Q: The binder covers one helix and a neighbouring strand on the surface of a universal stress protein from Dyella.

Target: MANRLLVLYDGSADTRRAVEEALELAAEVHASLFVLAIRLEEEAVSAVEVGERLTQDLVGFAHQGTPLGVDVDASYLDAPTPDLLQQILLAHGIDRIIMGRPEGGASRTNTLLLKALHDDCSIPITVVG

Starting minibinder: HKTHLEIFREMVERYKAAPTKAGKLRVLNESEREIRESDDPDRQVRAILLNRVGEMTPELLRQ

Here is the predicted structure of the unmutated complex.
């Protein structure tokens, strides 16, 4: 049923694990995977430095998808709002969102995602981890 | 020849070294062209890096 999965990545161990599990799930169900890297709005180091590091991580995830037969699309967004994130979800035809279970309490990335999925947006979520 | 990722990493260094917005914008435009014209066959990586380079222009202009 699911053709295109989405997972958010912010550079944390929790979201890295979520991407890796999303790759395995995409392979299992023969779906494509969209990995969306984001920098959260708070006091990050240089936006250019964060963008460079996360973009290199996305290349690595795409390469991990190759031996699994998973088509990985990946993009980076700098400090997206919930509204922008929702627009991207709709524009890319996302059928299911993969969300990591936080290990150390609140996840700001999960909070942003849930704000983007207000009452009108019914994309199902699968929690991994 | 250079891979897409090598072109991108060199671009980031040139971008940081450029002292003006106009210089940084020139680096972005040159690097976009370099990536598009590269003979590296990795289309997935090309798309990822072109997306990032394209996002850097509005980020720069907001500063």
């Amino acid at each position: 049923m699911a053709n295109r999965l989405l997972v958010l990545y912010d550079g944390s161990a929790d979201t890295r694990r979520a991407v890796e599990e999303a790759l395995e799930l995409a392979a299992e169900v023969h779906a494509s995977l969209f990995v969306l890297a984001i920098r959260l709005e708070e006091e990050a180091v240089s936006a250019v430095e964060v963008g460079e590091r996360l973009t290199q991580d996305l290349v690595g995830f795409a390469h991990q998808g190759t031996p699994l037969g998973v088509d990985v699309d990946a993009s980076y967004l700098d400090a997206p709002t919930p509204d922008l994130l929702q627009q991207i979800l709709l524009a890319h035809g996302i059928d299911r969102i993969i969300m990591g279970r936080p290990e150390g309490g609140a996840s700001r990335t999960n909070t942003l995602l849930l704000k983007a999925l207000h009452d009108d947006c019914s994309i199902p979520i699968t929690v991994v981890g | 020849h250079k891979t897409h990722l090598e072109i991108f990493r060199e671009m980031v260094e040139r971008y940081k070294a450029a002292p003006t917005k106009a210089g940084k914008l020139r680096v972005l435009n040159e690097s976009e062209r370099e990536i598009r014209e590269s003979d590296d066959p990795d289309r997935q990586v090309r798309a990822i890096l072109l997306n990032r380079v394209g996002e850097m222009t509005p980020e720069l202009l907001r500063q």

How do they meet?

A: Binder helix 1 lies against the target helix, while helix 3 spans both helix and strand. All structures and outcomes here come from computation, not from measured binding.

Q: What does V45A do? In binder helix 3, Val45 touches target Val59 and His63.

A: It ranks higher and becomes the parent sequence. Ala45 keeps the Val59 contact, while binder Asp42 settles against target His63 and binder Gln44 hydrogen-bonds to target Thr66. A smaller side chain may let the helices sit closer.

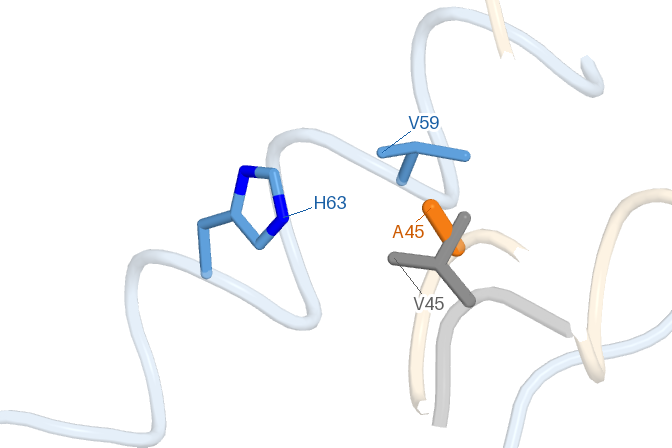
V45A beside target Val59 and His63, with the old side chain gray, the new one orange and target residues blue. These views use one predicted model apiece and draw its polar contacts as dashes; the discussion ignores those that don't recur across predictions.

Q: And R9N, in helix 1? Arg9 only grazes target Glu52 and Gln56.

A: This variant ranks far lower. Asn9 gains a hydrogen bond to Gln56, so the contacts don't explain the drop.

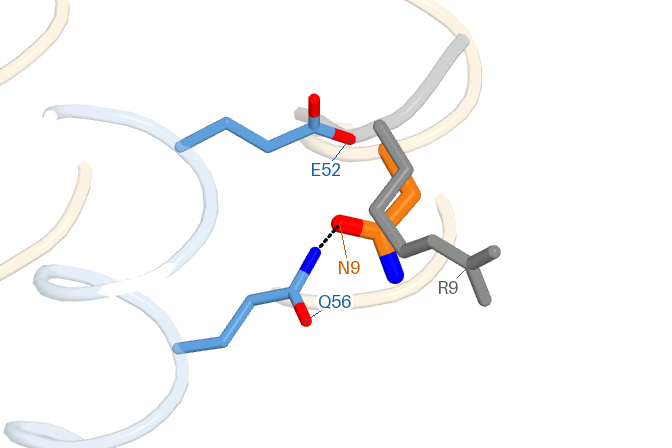
R9N with target Glu52 and Gln56.

Q: In helix 3, Met56 brushes target Val48, and Glu59 sits near the like-charged target Asp78. What about M56Y+E59Y?

A: The pair is expected to reduce affinity greatly. Neither tyrosine can be placed reliably; perhaps there is too little room for both rings.

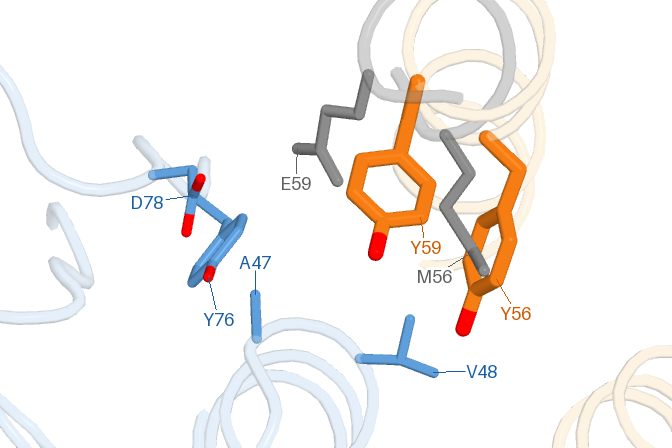
M56Y+E59Y with target Ala47, Val48, Tyr76 and Asp78.

Q: E55Q+P58K changes two helix 3 residues with no lasting target contact. How does it fare?

A: It ranks higher, and both changes carry forward. Gln55 hydrogen-bonds to target Ser75 and the Tyr76 backbone, while Lys58 stays off the target. The new bonds may help, as may removing a proline from a helix, but their effects aren't separated.

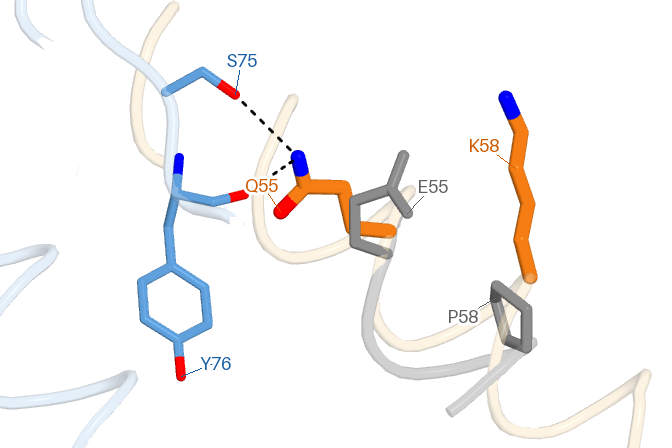
E55Q+P58K with target Ser75 and Tyr76.

Q: Binder Met56 now has no consistent partner. What does M56F do?

A: A large reduction in affinity is expected. Phe56 reaches target Val48, so the contacts offer no clear cause, though a rigid ring may fit poorly here.

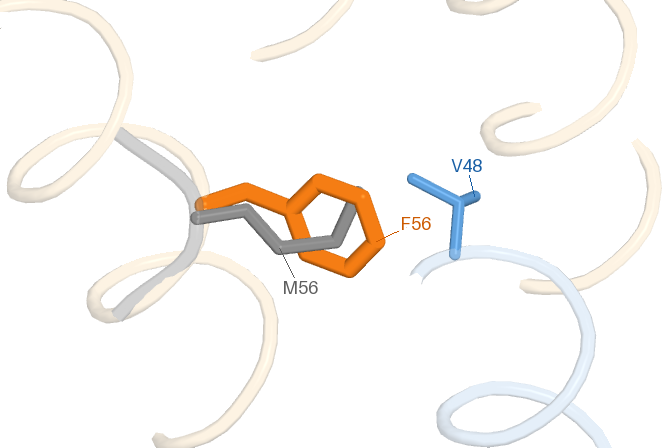
M56F with target Val48.

Q: What about A45N, where alanine rests on target Val59?

A: It ranks far lower. Asn45 still touches Val59, but binder Asp42 loses its packing against target His63, and binder Gln44 its bond to the target Ala62 backbone. That again suggests a tight space.

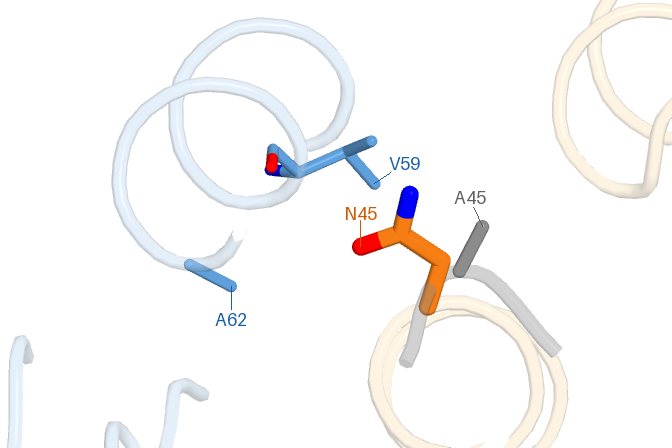
A45N with target Val59 and Ala62.

Q: Arg52, in helix 3, lies against target Thr55 and Tyr76. What follows from R52A?

A: The rank is about level, so the parent sequence stays. Ala52 keeps only Thr55, and contacts elsewhere are both gained and lost. The long side chain seems dispensable.

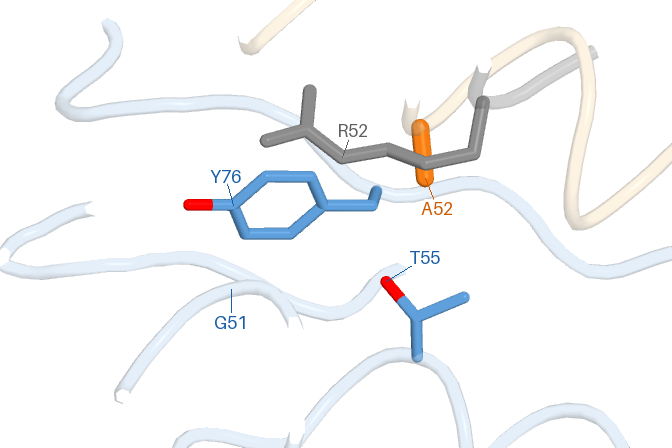
R52A with target Gly51, Thr55 and Tyr76.

Q: And L49V+R52A+E59H? Besides that arginine, it replaces Leu49, which touches target Val59, and Glu59, now without a steady partner.

A: This is expected to enhance affinity and becomes the parent sequence. Val49 skims target Thr55, and Ala52 rests on it. His59 meets target Ala47 and hydrogen-bonds to target Asp78. Offering that carboxylate a bonding partner instead of another acid plausibly helps, though no variant isolates it.

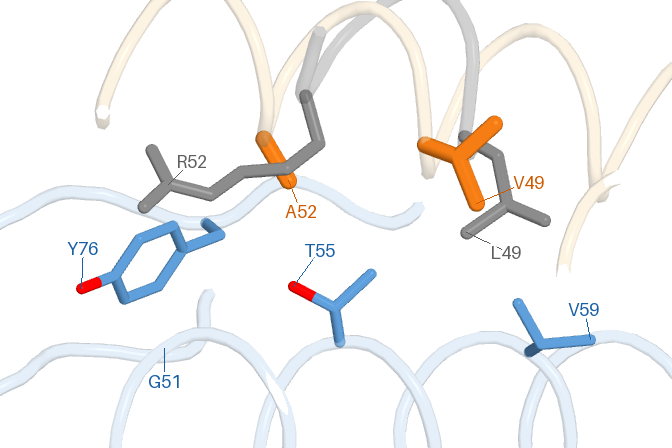
L49V and R52A with target Gly51, Thr55, Val59 and Tyr76.

Q: Binder Gln44 touches target Ala62 and bonds to the Val72 backbone. Binder Gln55 now lies on target Tyr76 and Leu77 and bonds to the Asp78 backbone. What does Q44F+Q55I do?

A: It ranks far lower. Phe44 makes only glancing contacts, and Ile55 keeps just Tyr76. Neither side chain can hydrogen-bond, so losing these links to the strand is a likely cause.

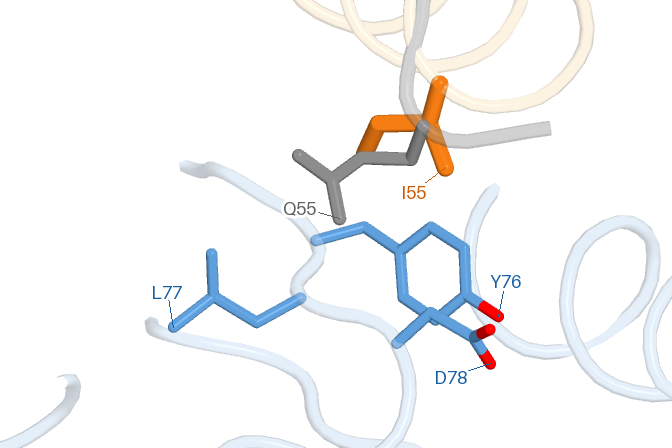
Q55I with target Tyr76, Leu77 and Asp78.

Q: What about A52S, at the alanine facing target Thr55?

A: Predicted affinity is essentially unchanged, and alanine stays. Ser52 adds a hydrogen bond to Thr55, which may only repay the cost of taking its hydroxyl out of water.

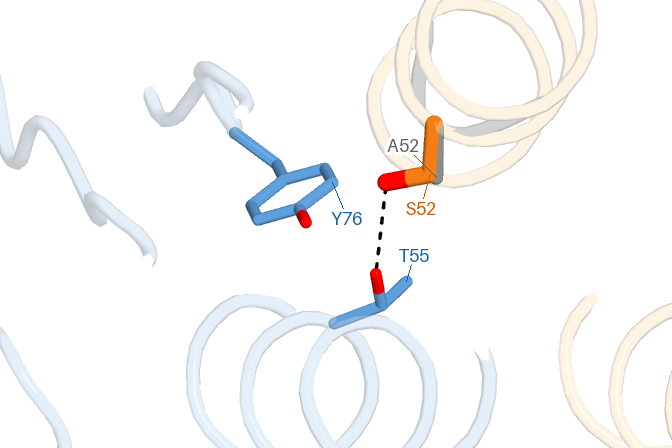
A52S with target Thr55 and Tyr76.

Q: How does F8Y+K16L+Q55Y fare? In helix 1, Phe8 touches target Glu52 and Thr55, while Lys16 touches target Val48 and forms a salt bridge with Glu49. Binder Gln55 holds the strand.

A: Affinity is expected to fall sharply. Tyr8 keeps the same partners, but Leu16 loses the salt bridge, and Tyr55 lies along the strand without the backbone bond. Either loss could matter.

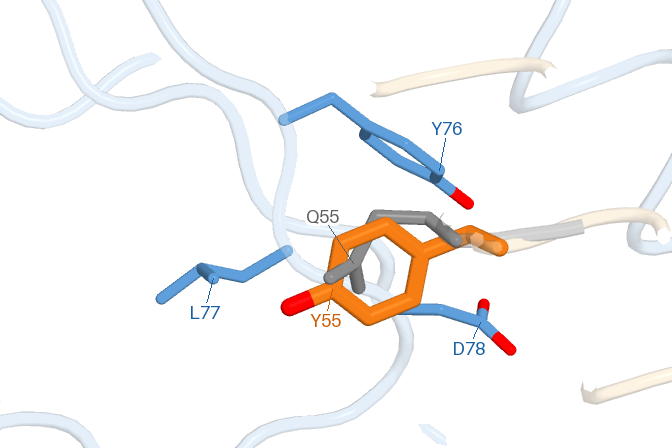
Q55Y, from the combined variant, with target Tyr76, Leu77 and Asp78.

Q: And Q55Y alone, replacing the glutamine bonded to the target Asp78 backbone?

A: It also ranks far lower. Tyr55 still touches target Tyr76 and Leu77, suggesting that ring packing can't replace the amide's hydrogen bond.

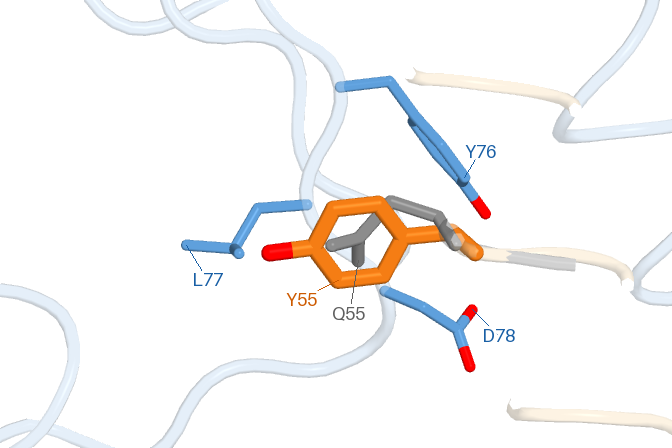
Q55Y with target Tyr76, Leu77 and Asp78.

Q: What does Q55K do at that same glutamine?

A: It ranks lower, though less severely. Lys55 touches only target Tyr76 and forms no salt bridge with Asp78. The missing backbone bond is again the likely cost.

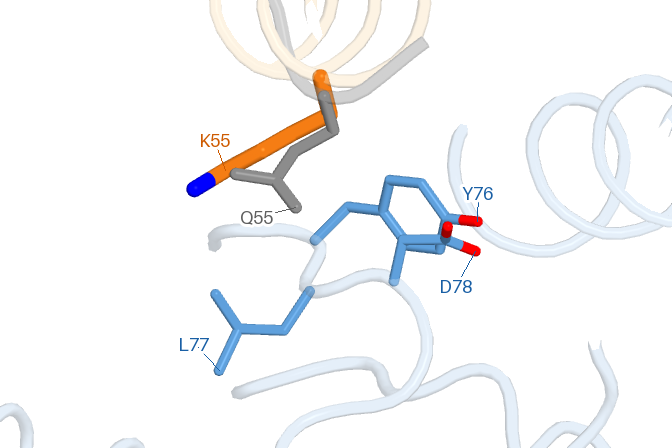
Q55K with target Tyr76, Leu77 and Asp78.

Q: In helix 3, Val49 and Ala52 face target Thr55, and Asn51 bonds to the target Tyr76 backbone. What about V49Q+N51R+A52G?

A: This variant is expected to reduce affinity greatly. Gln49 contacts target Thr55 and Val59, and Arg51 trades the Tyr76 bond for a salt bridge with target Asp73 and bonds to Ser75 and the Ala74 backbone. Gly52 hardly reaches the target. Glycine's tendency to loosen helices, or the lost bond, may outweigh the additions.

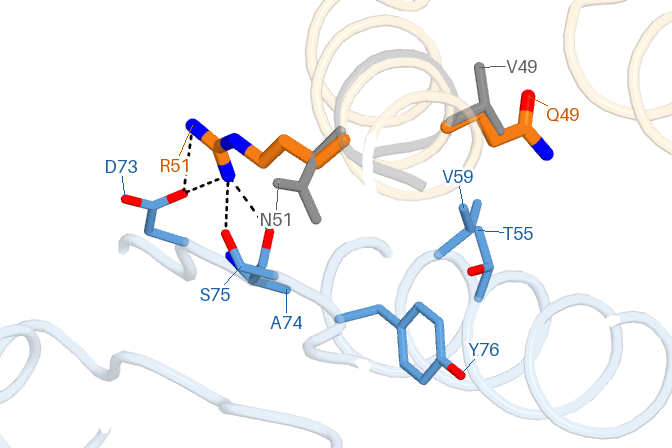
V49Q and N51R with target Thr55, Val59 and Asp73 through Tyr76.

Q: And V12Y+I48V+N51F? Binder Val12 touches target Val48 and Glu52, binder Ile48 sits among target Leu58, Val59 and Ala74, and Asn51 has that backbone bond.

A: It ranks far lower. Tyr12 adds target Glu49, but binder Lys16 loses packing. The binder's new Val48 keeps isoleucine's partners, and Phe51 covers target Ser75 through Leu77 without a hydrogen bond. That loss may contribute, but no single change can be blamed.

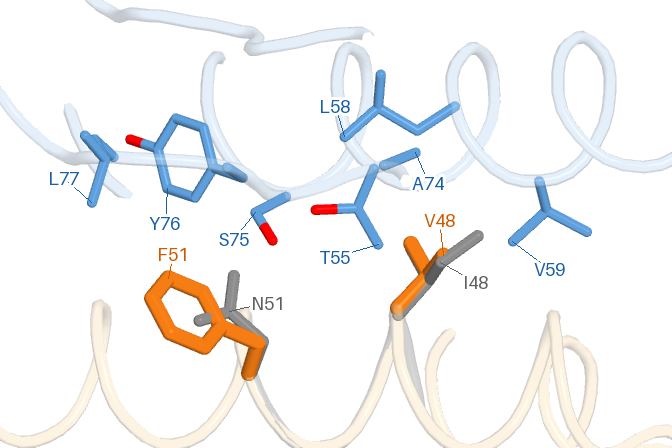
I48V and N51F with target Leu58, Val59 and Ala74 through Leu77.

Q: What does Q44A+A45Y+N51Y do? Binder Gln44 and Asn51 bond to the target strand's backbone, and Ala45 touches target Val59.

A: It ranks lower than the parent sequence. Ala44 leaves the target, and Tyr51 lies on the strand unbonded. Tyr45 hydrogen-bonds to target His63, while binder Asp42 stops doing so. The extra packing probably fails to offset the lost backbone bonds.

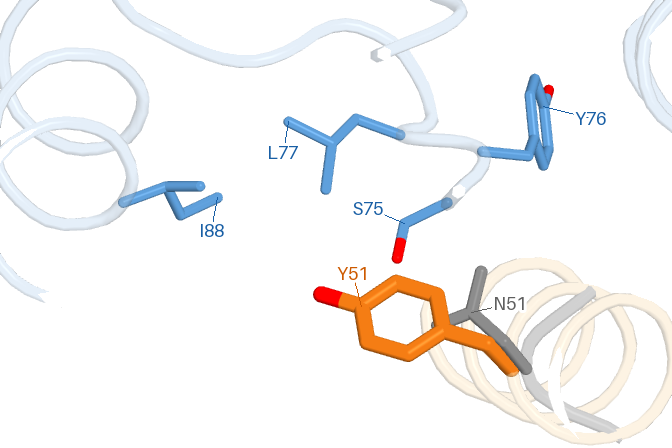
N51Y with target Ser75, Tyr76, Leu77 and Ile88.

Q: Which design ranks highest overall?

A: The one carrying V45A+L49V+R52A+E55Q+P58K+E59H. It ranks far higher than the start, and its interface is predicted with confidence.

Its sequence: HKTHLEIFREMVERYKAAPTKAGKLRVLNESEREIRESDDPDRQARAIVLNAVGQMTKHLLRQ

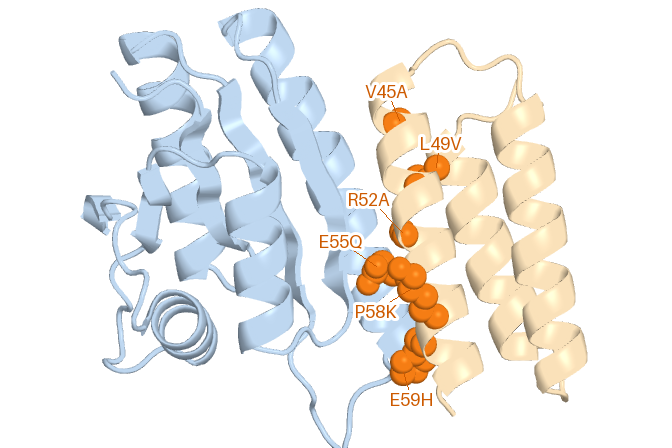
The final complex, with the target pale blue, the binder pale orange and side chains that differ from the start as orange spheres.

Q: What does this target want from a binder?

A: Along the strand, the predictions favor amides at binder positions 44, 51 and 55, bonding to the backbone of target Val72, Tyr76 and Asp78. The evidence is clearest for Gln55. Histidine at binder 59 also appears to suit target Asp78.

Against the target helix, they favor a small alanine at binder 45 and accept alanine or serine at 52. Binder Phe8, Val12, Ile48 and Met56 supply nonpolar packing, and Lys16 pairs with target Glu49.

They disfavor asparagine at binder 9 or 45, an aromatic ring at 56, and trading the strand's backbone hydrogen bonds for bulkier or greasier side chains.